Nanobody variants against Staphylococcus epidermidis single-stranded DNA-binding protein

The surface this nanobody covers on the Staphylococcus epidermidis single-stranded DNA-binding protein is mostly beta strand, with a few loop residues. It mixes aromatic and aliphatic side chains with lysines, polar groups and backbone atoms available for hydrogen bonding.

Target sequence: MLNKIVIVGRMTKDAQIYEKEDNKIATFCVATERNYKDDNNEISTDYLLCKAFGKTATNIEKYTSQGTLVGITGQMRSRKYEKEGQTHFVTELYVETIKFMSPKNKNNETPSDNQFENNTYQPDDLEIIHI

Starting nanobody (VHH): QLQLQESGPGLVKPSETLSLTCTVSGGSVIYPFVRDGWIRQPPGKGLEWIGHILLKVSTNYNPSLENRVTISVDTSKNQFSLKLSSVTAADTAVYYCAREDLNDPEKDHRGQGTLVTVSS

In silico complex, binder last:
């Protein structure tokens, strides 16, 4: 059975961190741009929900924030839940590996709150942290 | 503190479109691991789920309403909206905007609710 996803993109906000039965969990969203333009001559962005556990979650808490460039491998998983008598599904990327690919000094703290939509970013350096 | 506030007309004529807006404050209308949406409570009845939206693009609607309902997001105003077309008296209800937390159901939020009456 084949279920593998590999993405590079930017965190849209700081990860949410919580614990469940002594397991640390990090949940976050990664924005990744498509390689082509849509009908309006604009680059489309995909927003992917990611979930990480244990030591990986701890490292995400420590080494990432809104705008951090990350490389991720993992699997897509679907789960369901009930609300007001309806069954709902959500599909999430379960992180297996993550690289923290932060550029030096100036990559995520420009004055724009939409840096990945307006990104004229030029990386000076990439920081790689194996998890 | 996250708050959700409904706004819109309290009276709608039959066959017209019910239009409500939810303003999000203390948080962002585009936020990971939440679904923003609408529920309603007709007089003397339980809560009925209308629909919700994830990240501006992933919508789900109650099958009984899906031909008449649209949920959309306005990021510039930090709002999300409900349109329910072709209303009848059966659509009279208290309407709530709501945020479902996909990680912790105890962090769900709901607005105060607004009564919408469908009447001639």
């Amino acid at each position: 059975m084949l279920n593998k996803i590999v993405i590079v993109g930017r965190m849209t906000k700081d990860a949410q961190i919580y614990e469940k039965e002594d397991n640390k969990i990090a949940t976050f969203c990664v924005a990744t741009e498509r390689n082509y333009k849509d009908d309006n001559n604009e680059i489309s962005t995909d927003y992917l929900l990611c979930k990480a556990f244990g030591k990986t979650a701890t490292n995400i808490e420590k080494y990432t924030s809104q705008g951090t460039l990350v490389g991720i491998t993992g699997q897509m998983r679907s789960r369901k839940y009930e609300k007001e008598g309806q069954t709902h599904f959500v599909t999430e990327l379960y992180v297996e590996t993550i690289k923290f690919m932060s550029p030096k000094n100036k990559n995520n703290e420009t004055p724009s709150d939409n840096q990945f939509e307006n990104n004229t970013y030029q990386p000076d350096d990439l920081e790689i942290i194996h998890i | 503190q996250l708050q959700l506030q409904e706004s819109g007309p309290g009276l709608v004529k039959p066959s017209e479109t019910l239009s409500l807006t939810c303003t999000v404050s203390g948080g962002s209308v585009i936020y990971p691991f939440v679904r923003d949406g609408w529920i309603r409570q007709p007089p003397g009845k339980g809560l009925e789920w209308i629909g919700h939206i994830l990240l501006k693009v992933s919508t789900n609607y109650n099958p009984s309403l899906e031909n008449r309902v649209t949920i959309s997001v306005d990021t510039s105003k930090n709002q999300f909206s409900l349109k329910l077309s072709s209303v009848t008296a059966a659509d009279t209800a208290v309407y709530y905007c709501a945020r479902e937390d996909l990680n912790d159901p105890e962090k769900d939020h709901r607005g105060q609710g607004t009564l919408v009456t469908v009447s001639s």

All structures and binding changes here come from a computational model that predicts and rates interfaces, so none is measured. Numbering is sequential along each chain and follows no antibody scheme. Every mutation is in the binder, and each round starts from the best design so far, the incumbent.

1. F33->Y adds a hydroxyl to a CDR1 ring that lies against target T27, F28, L49, C50, K51 and E92. The model says this slightly weakens the interface, so the starting design remains the incumbent. The tyrosine hydrogen bonds to target E92 and the C50 backbone but gives up contact with F28 and K51. In this setting, the new bonds apparently fall just short of paying for the rearrangement.

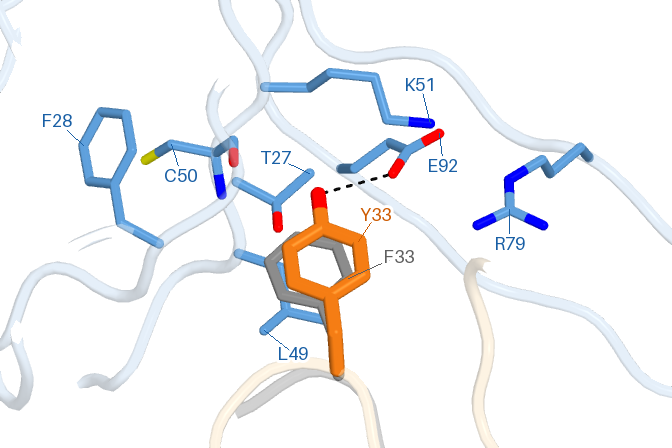
F33->Y among target T27, L49, C50 and E92, with the old side chain gray, the new one orange and target residues blue. Only one of the repeated predictions is pictured each time, with dashes for its possible hydrogen bonds; a bond that most other predictions lack is treated as absent in the text.

2. R35->L comes with D108->S. In CDR1, R35 hydrogen bonds to target Y81 and the F89 backbone, while D108 in CDR3 forms a salt bridge with target K83. In this variant, predicted binding is weaker than in the incumbent, and both mutations are dropped. Leucine only rests against target Y81, and serine finds no lasting partner. Losing the polar links is the likely cost, though this round cannot divide it between the positions.

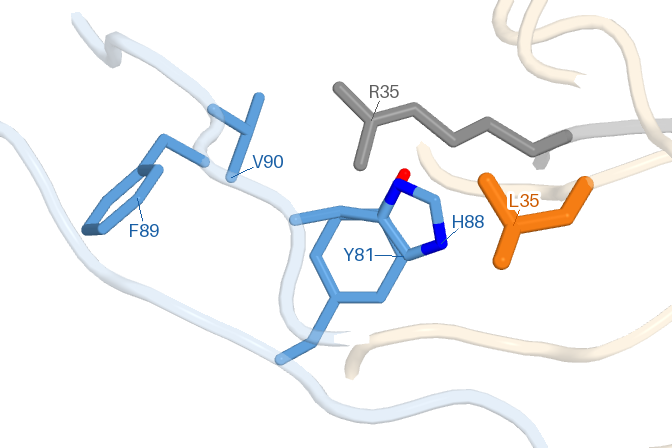
R35->L with target Y81, H88, F89 and V90.

3. Y31->E replaces a CDR1 tyrosine that leans on target K13 and Q16. Engineered into the incumbent, the mutation is predicted to tighten binding, and it is carried forward. The glutamate forms a salt bridge with target K13, and the backbone of binder I30 gains a hydrogen bond to the same residue. A complementary charge probably suits this loop lysine better than an aromatic ring does.

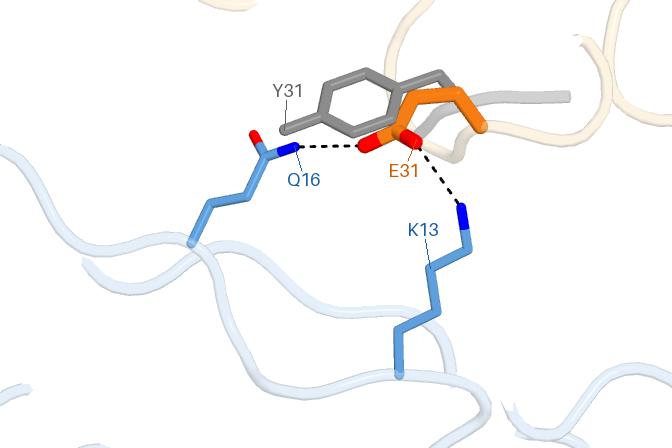
Y31->E with target K13 and Q16.

4. K56->L changes a CDR2 lysine that has no consistent target contact. With this mutation, the binder is expected to bind about as before, so K56 stays. The leucine reaches target Y47 and I128, while binder I30 and P32 lose their contacts with target K13. The gains and losses may simply cancel.

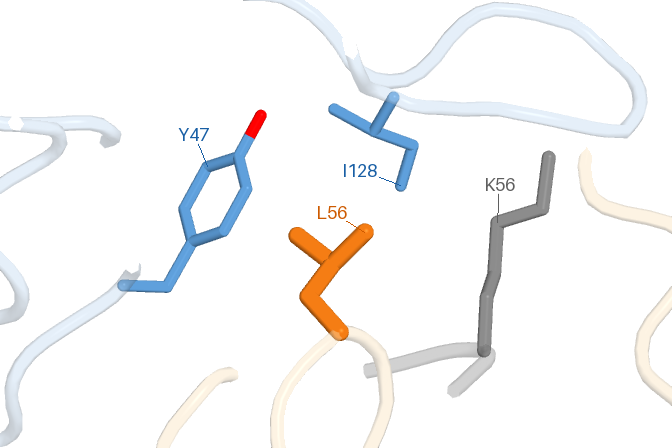
K56->L with target Y47 and I128, the old binder overlaid on the new pose.

5. F33->N is paired with K56->T. In the incumbent, F33 sits against target T27, F28, L49 and E92, and K56 has no regular partner. The model says the pair greatly weakens the interface, and neither is kept. The binder cannot be placed reliably, so there are no new contacts to interpret. Trading a well-packed ring for a small amide is the more plausible cause, but the mutations are not separated here.

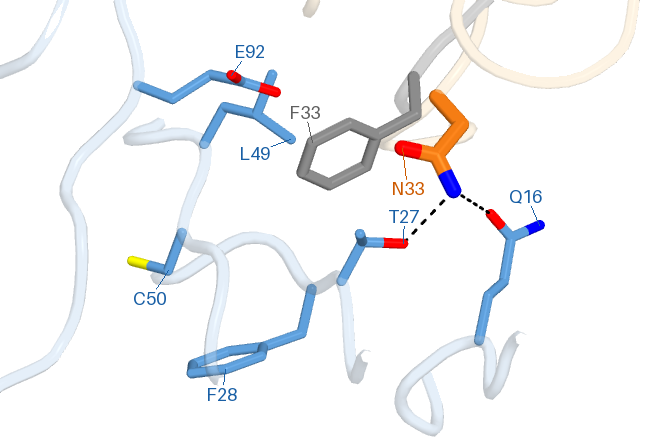
F33->N with target T27, F28, L49 and E92.

6. F33->Y returns, now alongside E31, replacing the ring that contacts target T27, F28, L49 and E92. In this variant, the modelled interaction is stronger than in the incumbent, so Y33 is carried forward. The tyrosine again hydrogen bonds to target E92 and the C50 backbone, and binder L54 regains contact with target L49. Those same hydrogen bonds accompany a slight loss in round 1, where the only sequence difference is at position 31. The hydroxyl's value seems to depend on its CDR1 neighbors, though the contacts do not show exactly how.

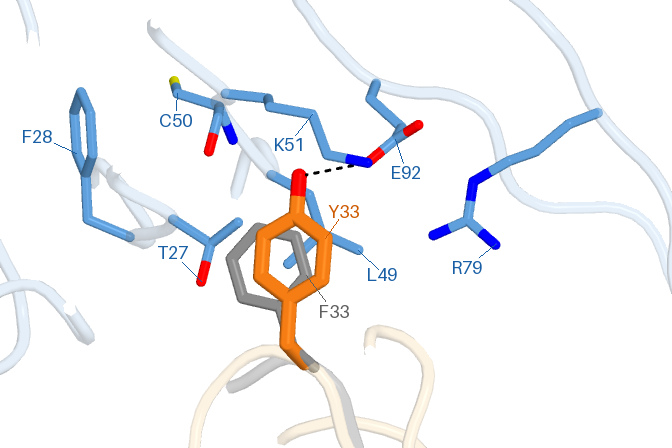
F33->Y with target T27, F28, L49, C50 and E92.

7. I30->F comes with L102->I. In CDR1, I30 only grazes target K13. In CDR3, L102 rests on target Y81 and V90 and hydrogen bonds through its backbone to target R79. Built into the incumbent, the pair loosens predicted binding and is set aside. The pose shifts, with F30 meeting target T12, Y47, F116 and P123. I102 keeps the packing but loses the R79 bond, and binder E100 loses its bond to target Y81. Those losses may outweigh the added aromatic contact.

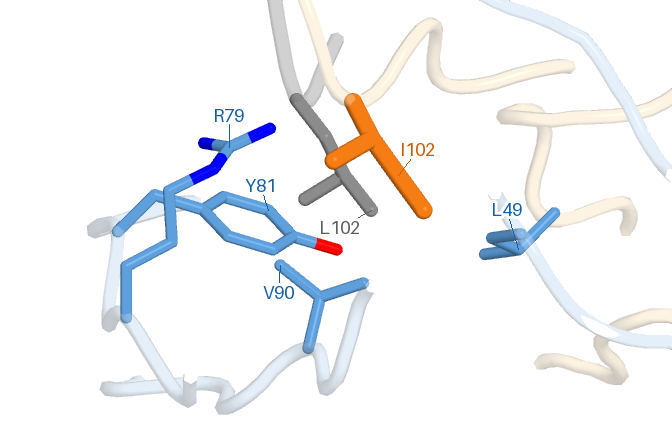
L102->I with target L49, R79, Y81 and V90.

8. Y33->K removes the ring that lies on target T27, L49, C50 and E92, along with its hydrogen bonds to the last two. With lysine here, the binder is predicted to bind far less readily, so Y33 stays. No dependable binding geometry emerges. Lysine could in principle pair with target E92, but a flexible, charged chain is probably a poor substitute for a flat ring on this partly nonpolar patch.

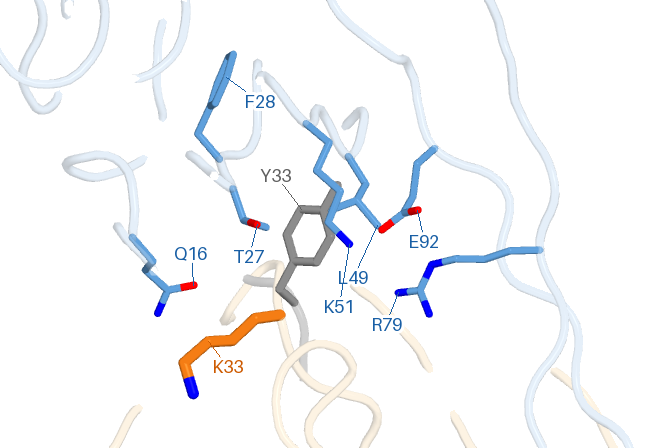
Y33->K with target T27, L49, K51 and E92.

9. Y33->Q puts a neutral amide in place of the same tyrosine, which bonds to target E92 and the C50 backbone. The model says this weakens the interface severely, and the incumbent stands. Glutamine touches only target Q16 and T27, and neighboring binder P32 moves off target K13 and C29 onto T27 and F28. Hydrogen bonding capacity seems to be of little use here without the ring's reach and shape.

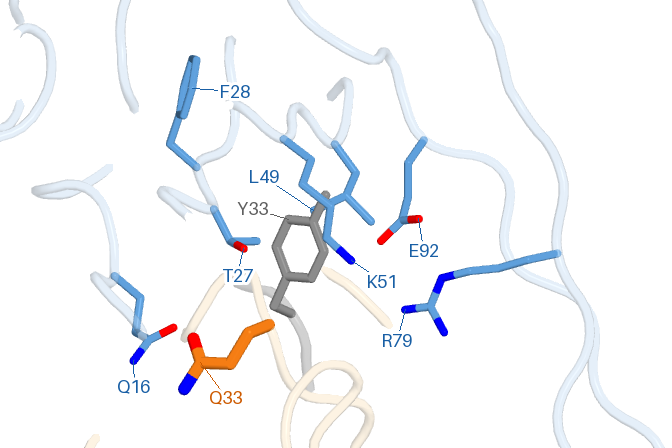
Y33->Q with target Q16, T27, L49 and E92.

10. V57->I is combined with L102->I. In CDR2, V57 touches target Y47, while L102 contacts target R79, Y81 and V90. In this variant, computed binding is far weaker than in the incumbent, and neither mutation is taken up. I57 extends to target L49, but I102 again lacks the backbone bond to R79, and binder N103 loses its hydrogen bonds to target Q16 and T27. The losses cluster in CDR3, which points to position 102 without isolating it.

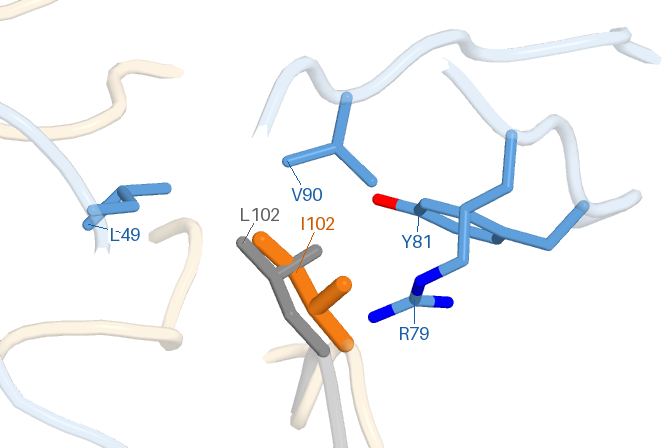
L102->I with target R79, Y81 and V90.

11. L102->I is now made alone, at the leucine that sits on target Y81 and V90 and bonds to R79. Introduced into the incumbent, it is predicted to loosen binding sharply, so L102 stays. Isoleucine keeps only the Y81 contact, and the bond from binder E100 to target Y81 disappears too. The two side chains are isomers, but isoleucine branches right next to the backbone, which plausibly disturbs the loop geometry needed to reach target R79. This mutation alone could account for round 10.

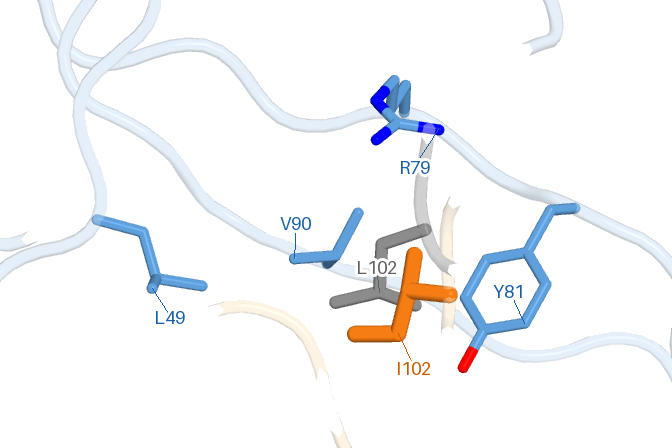
L102->I beside target L49, R79, Y81 and V90.

12. S28->F enlarges a CDR1 serine that just brushes target K13. The mutated binder is expected to bind much as before, and S28 is retained. The phenylalanine makes equally marginal contact with that lysine, while other contacts come and go around it. Binder position 28 probably lies too near the rim for extra bulk to matter.

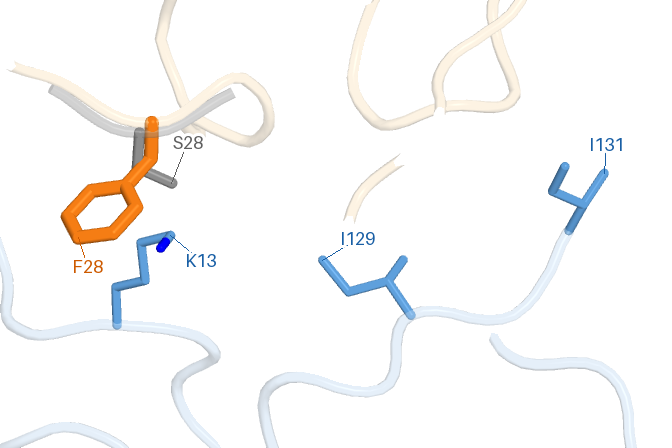
S28->F with target K13, I129 and I131.

13. R35->W replaces the arginine that hydrogen bonds to target Y81 and the F89 backbone. The model says the interface is greatly weakened, so R35 stays. Tryptophan still bonds to Y81 but not to F89. In the binder's CDR3, E100 loses its bond to target Y81, and L102 loses its hold on target R79 and V90. The rigid indole seems both to miss an arginine contact and to unsettle the adjacent loop.

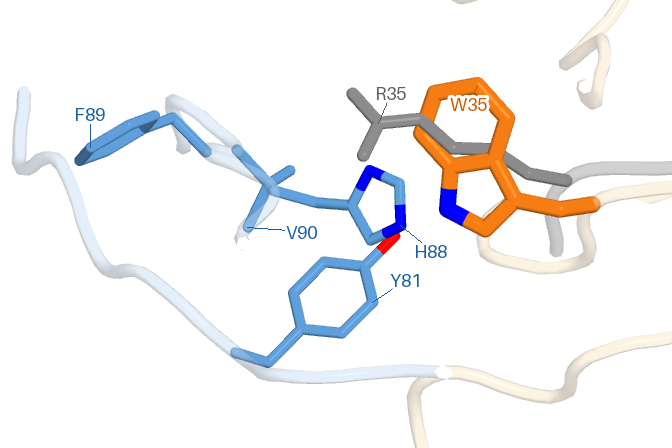
R35->W with target Y81, H88, F89 and V90.

14. Y33->W puts a larger aromatic where tyrosine covers target T27 and L49 and bonds to C50 and E92. In this variant, predicted binding is weaker than in the incumbent, and tyrosine remains. Tryptophan spreads onto target F28 and K51 and hydrogen bonds to the F28 backbone, but the bonds to C50 and E92 are gone. The penalty is milder than for lysine or glutamine, suggesting that a ring is the basic requirement and that its exact fit decides the rest.

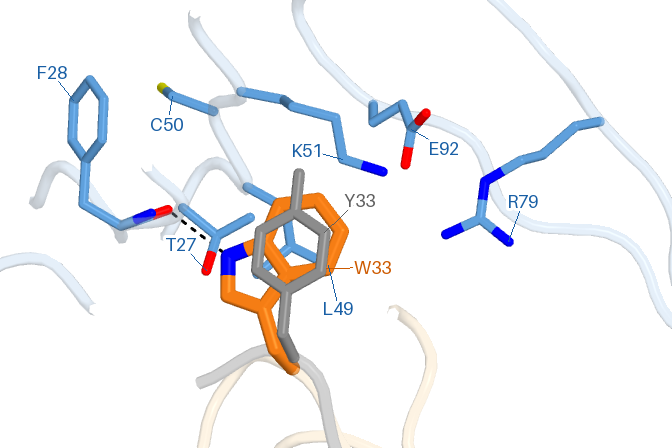
Y33->W with target F28, L49, C50, K51 and E92.

15. V57->Y changes the CDR2 valine that rests against target Y47. Carrying this mutation, the binder is modelled as binding about as readily as before, so the incumbent is unchanged. The tyrosine also contacts only Y47. A bigger side chain with no new partner apparently adds little.

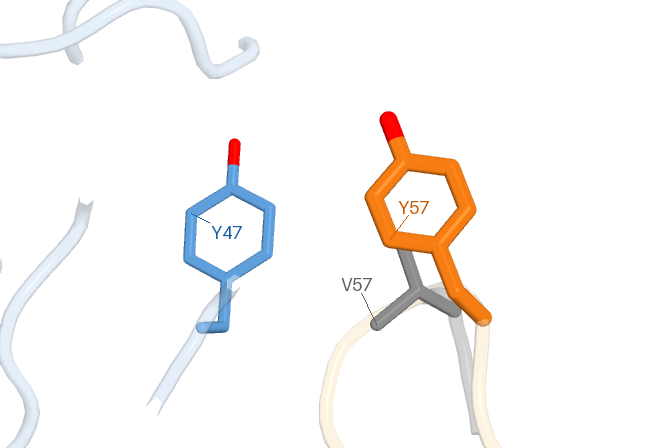
V57->Y with target Y47.

16. R35->L is made on its own, removing the arginine that links target Y81 and the F89 backbone. Placed in the incumbent, it greatly loosens computed binding and is dropped. Leucine touches Y81 but has no side-chain hydrogen bond donor, and binder E100 loses its bond to that tyrosine as well. Leucine and tryptophan both miss the target F89 backbone, so arginine's long reach and polar tip probably matter. The penalty is larger than in round 2, but the backgrounds differ, so this does not show that D108->S helps.

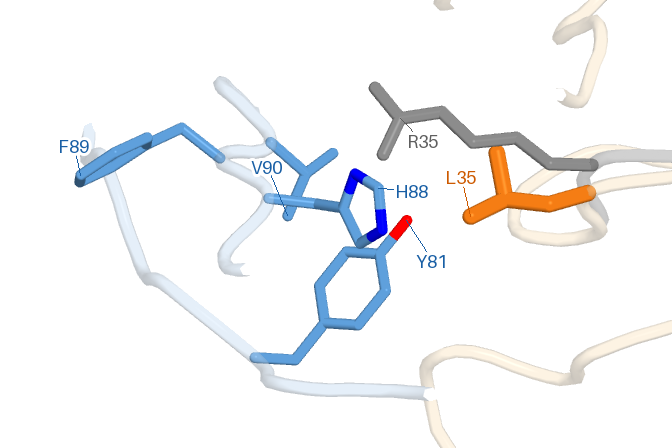
R35->L beside target Y81, H88, F89 and V90.

17. I30->F is paired with V57->I. I30 makes only glancing contact with target K13, and V57 lies against target Y47. The model says the pair slightly strengthens the interface, and both are carried forward. F30 settles on target T12 and K13 and bonds to K13 through its backbone, while I57 spans target Y47 and L49. Binder Y33 also picks up target F28, and binder K56 meets target Y47. Fuller packing is the likely benefit, though neither mutation can be credited alone. Their poor results in rounds 7 and 10 probably reflect the accompanying L102->I.

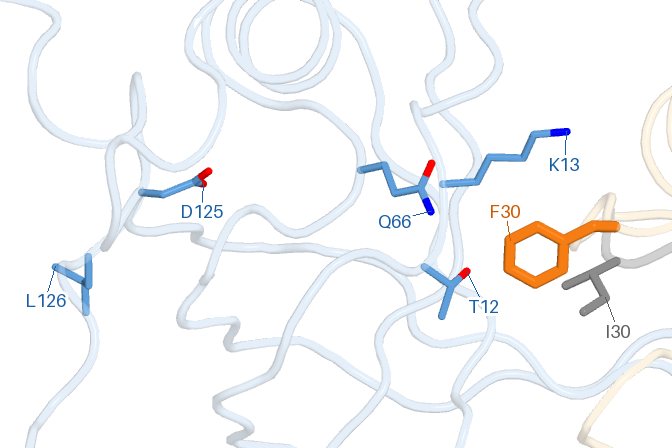
I30->F with target T12, K13 and Q66.

18. L102->I is applied to this new incumbent, where the leucine still contacts target Y81 and V90 and bonds to R79. In this variant, the predicted interaction is far weaker, so L102 is kept. Isoleucine again touches only Y81, and binder F30 loses its packing against target T12 and K13. Binder N103 gains a hydrogen bond to target R79, evidently without compensating. Every I102 variant lacks the backbone bond to R79, making that the most consistent explanation.

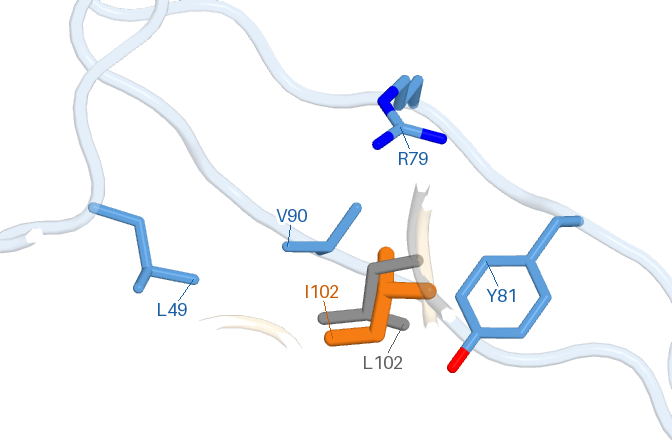
L102->I among target L49, R79, Y81 and V90.

The best design overall is the one from round 17, carrying I30->F, Y31->E, F33->Y and V57->I. It is predicted to bind far better than the start, and its interface is modelled with confidence.

Final sequence: QLQLQESGPGLVKPSETLSLTCTVSGGSVFEPYVRDGWIRQPPGKGLEWIGHILLKISTNYNPSLENRVTISVDTSKNQFSLKLSSVTAADTAVYYCAREDLNDPEKDHRGQGTLVTVSS

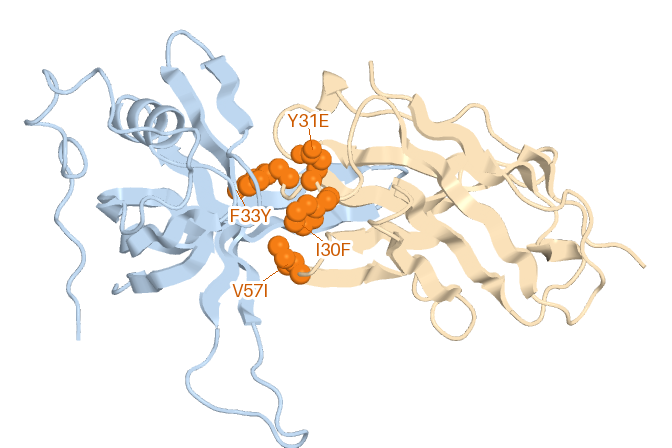
The whole final complex, with the target pale blue, the binder pale orange and side chains that differ from the start shown as orange spheres.

For this target, the predictions favor an interface carried by binder positions 33, 35 and 102. Position 33 wants an aromatic ring over target T27 and L49. With E31 present, tyrosine is the best of those tried, bonding to target E92 and the C50 backbone. Position 35 favors arginine, which links target Y81 and the F89 backbone. Position 102 favors leucine, with its side chain on target Y81 and V90 and its backbone bonded to R79. Binder E100, N103 and D108 add polar contacts around this core, although none is tested alone.

Around these anchors, the model prefers an acidic residue at binder position 31, facing target K13, and slightly favors F30 and I57 together for added packing. Larger or more hydrophobic residues do not help automatically, as S28->F, K56->L and V57->Y show. The predictions argue against nonaromatic residues or tryptophan at 33, leucine or tryptophan at 35, and the seemingly conservative isoleucine at 102.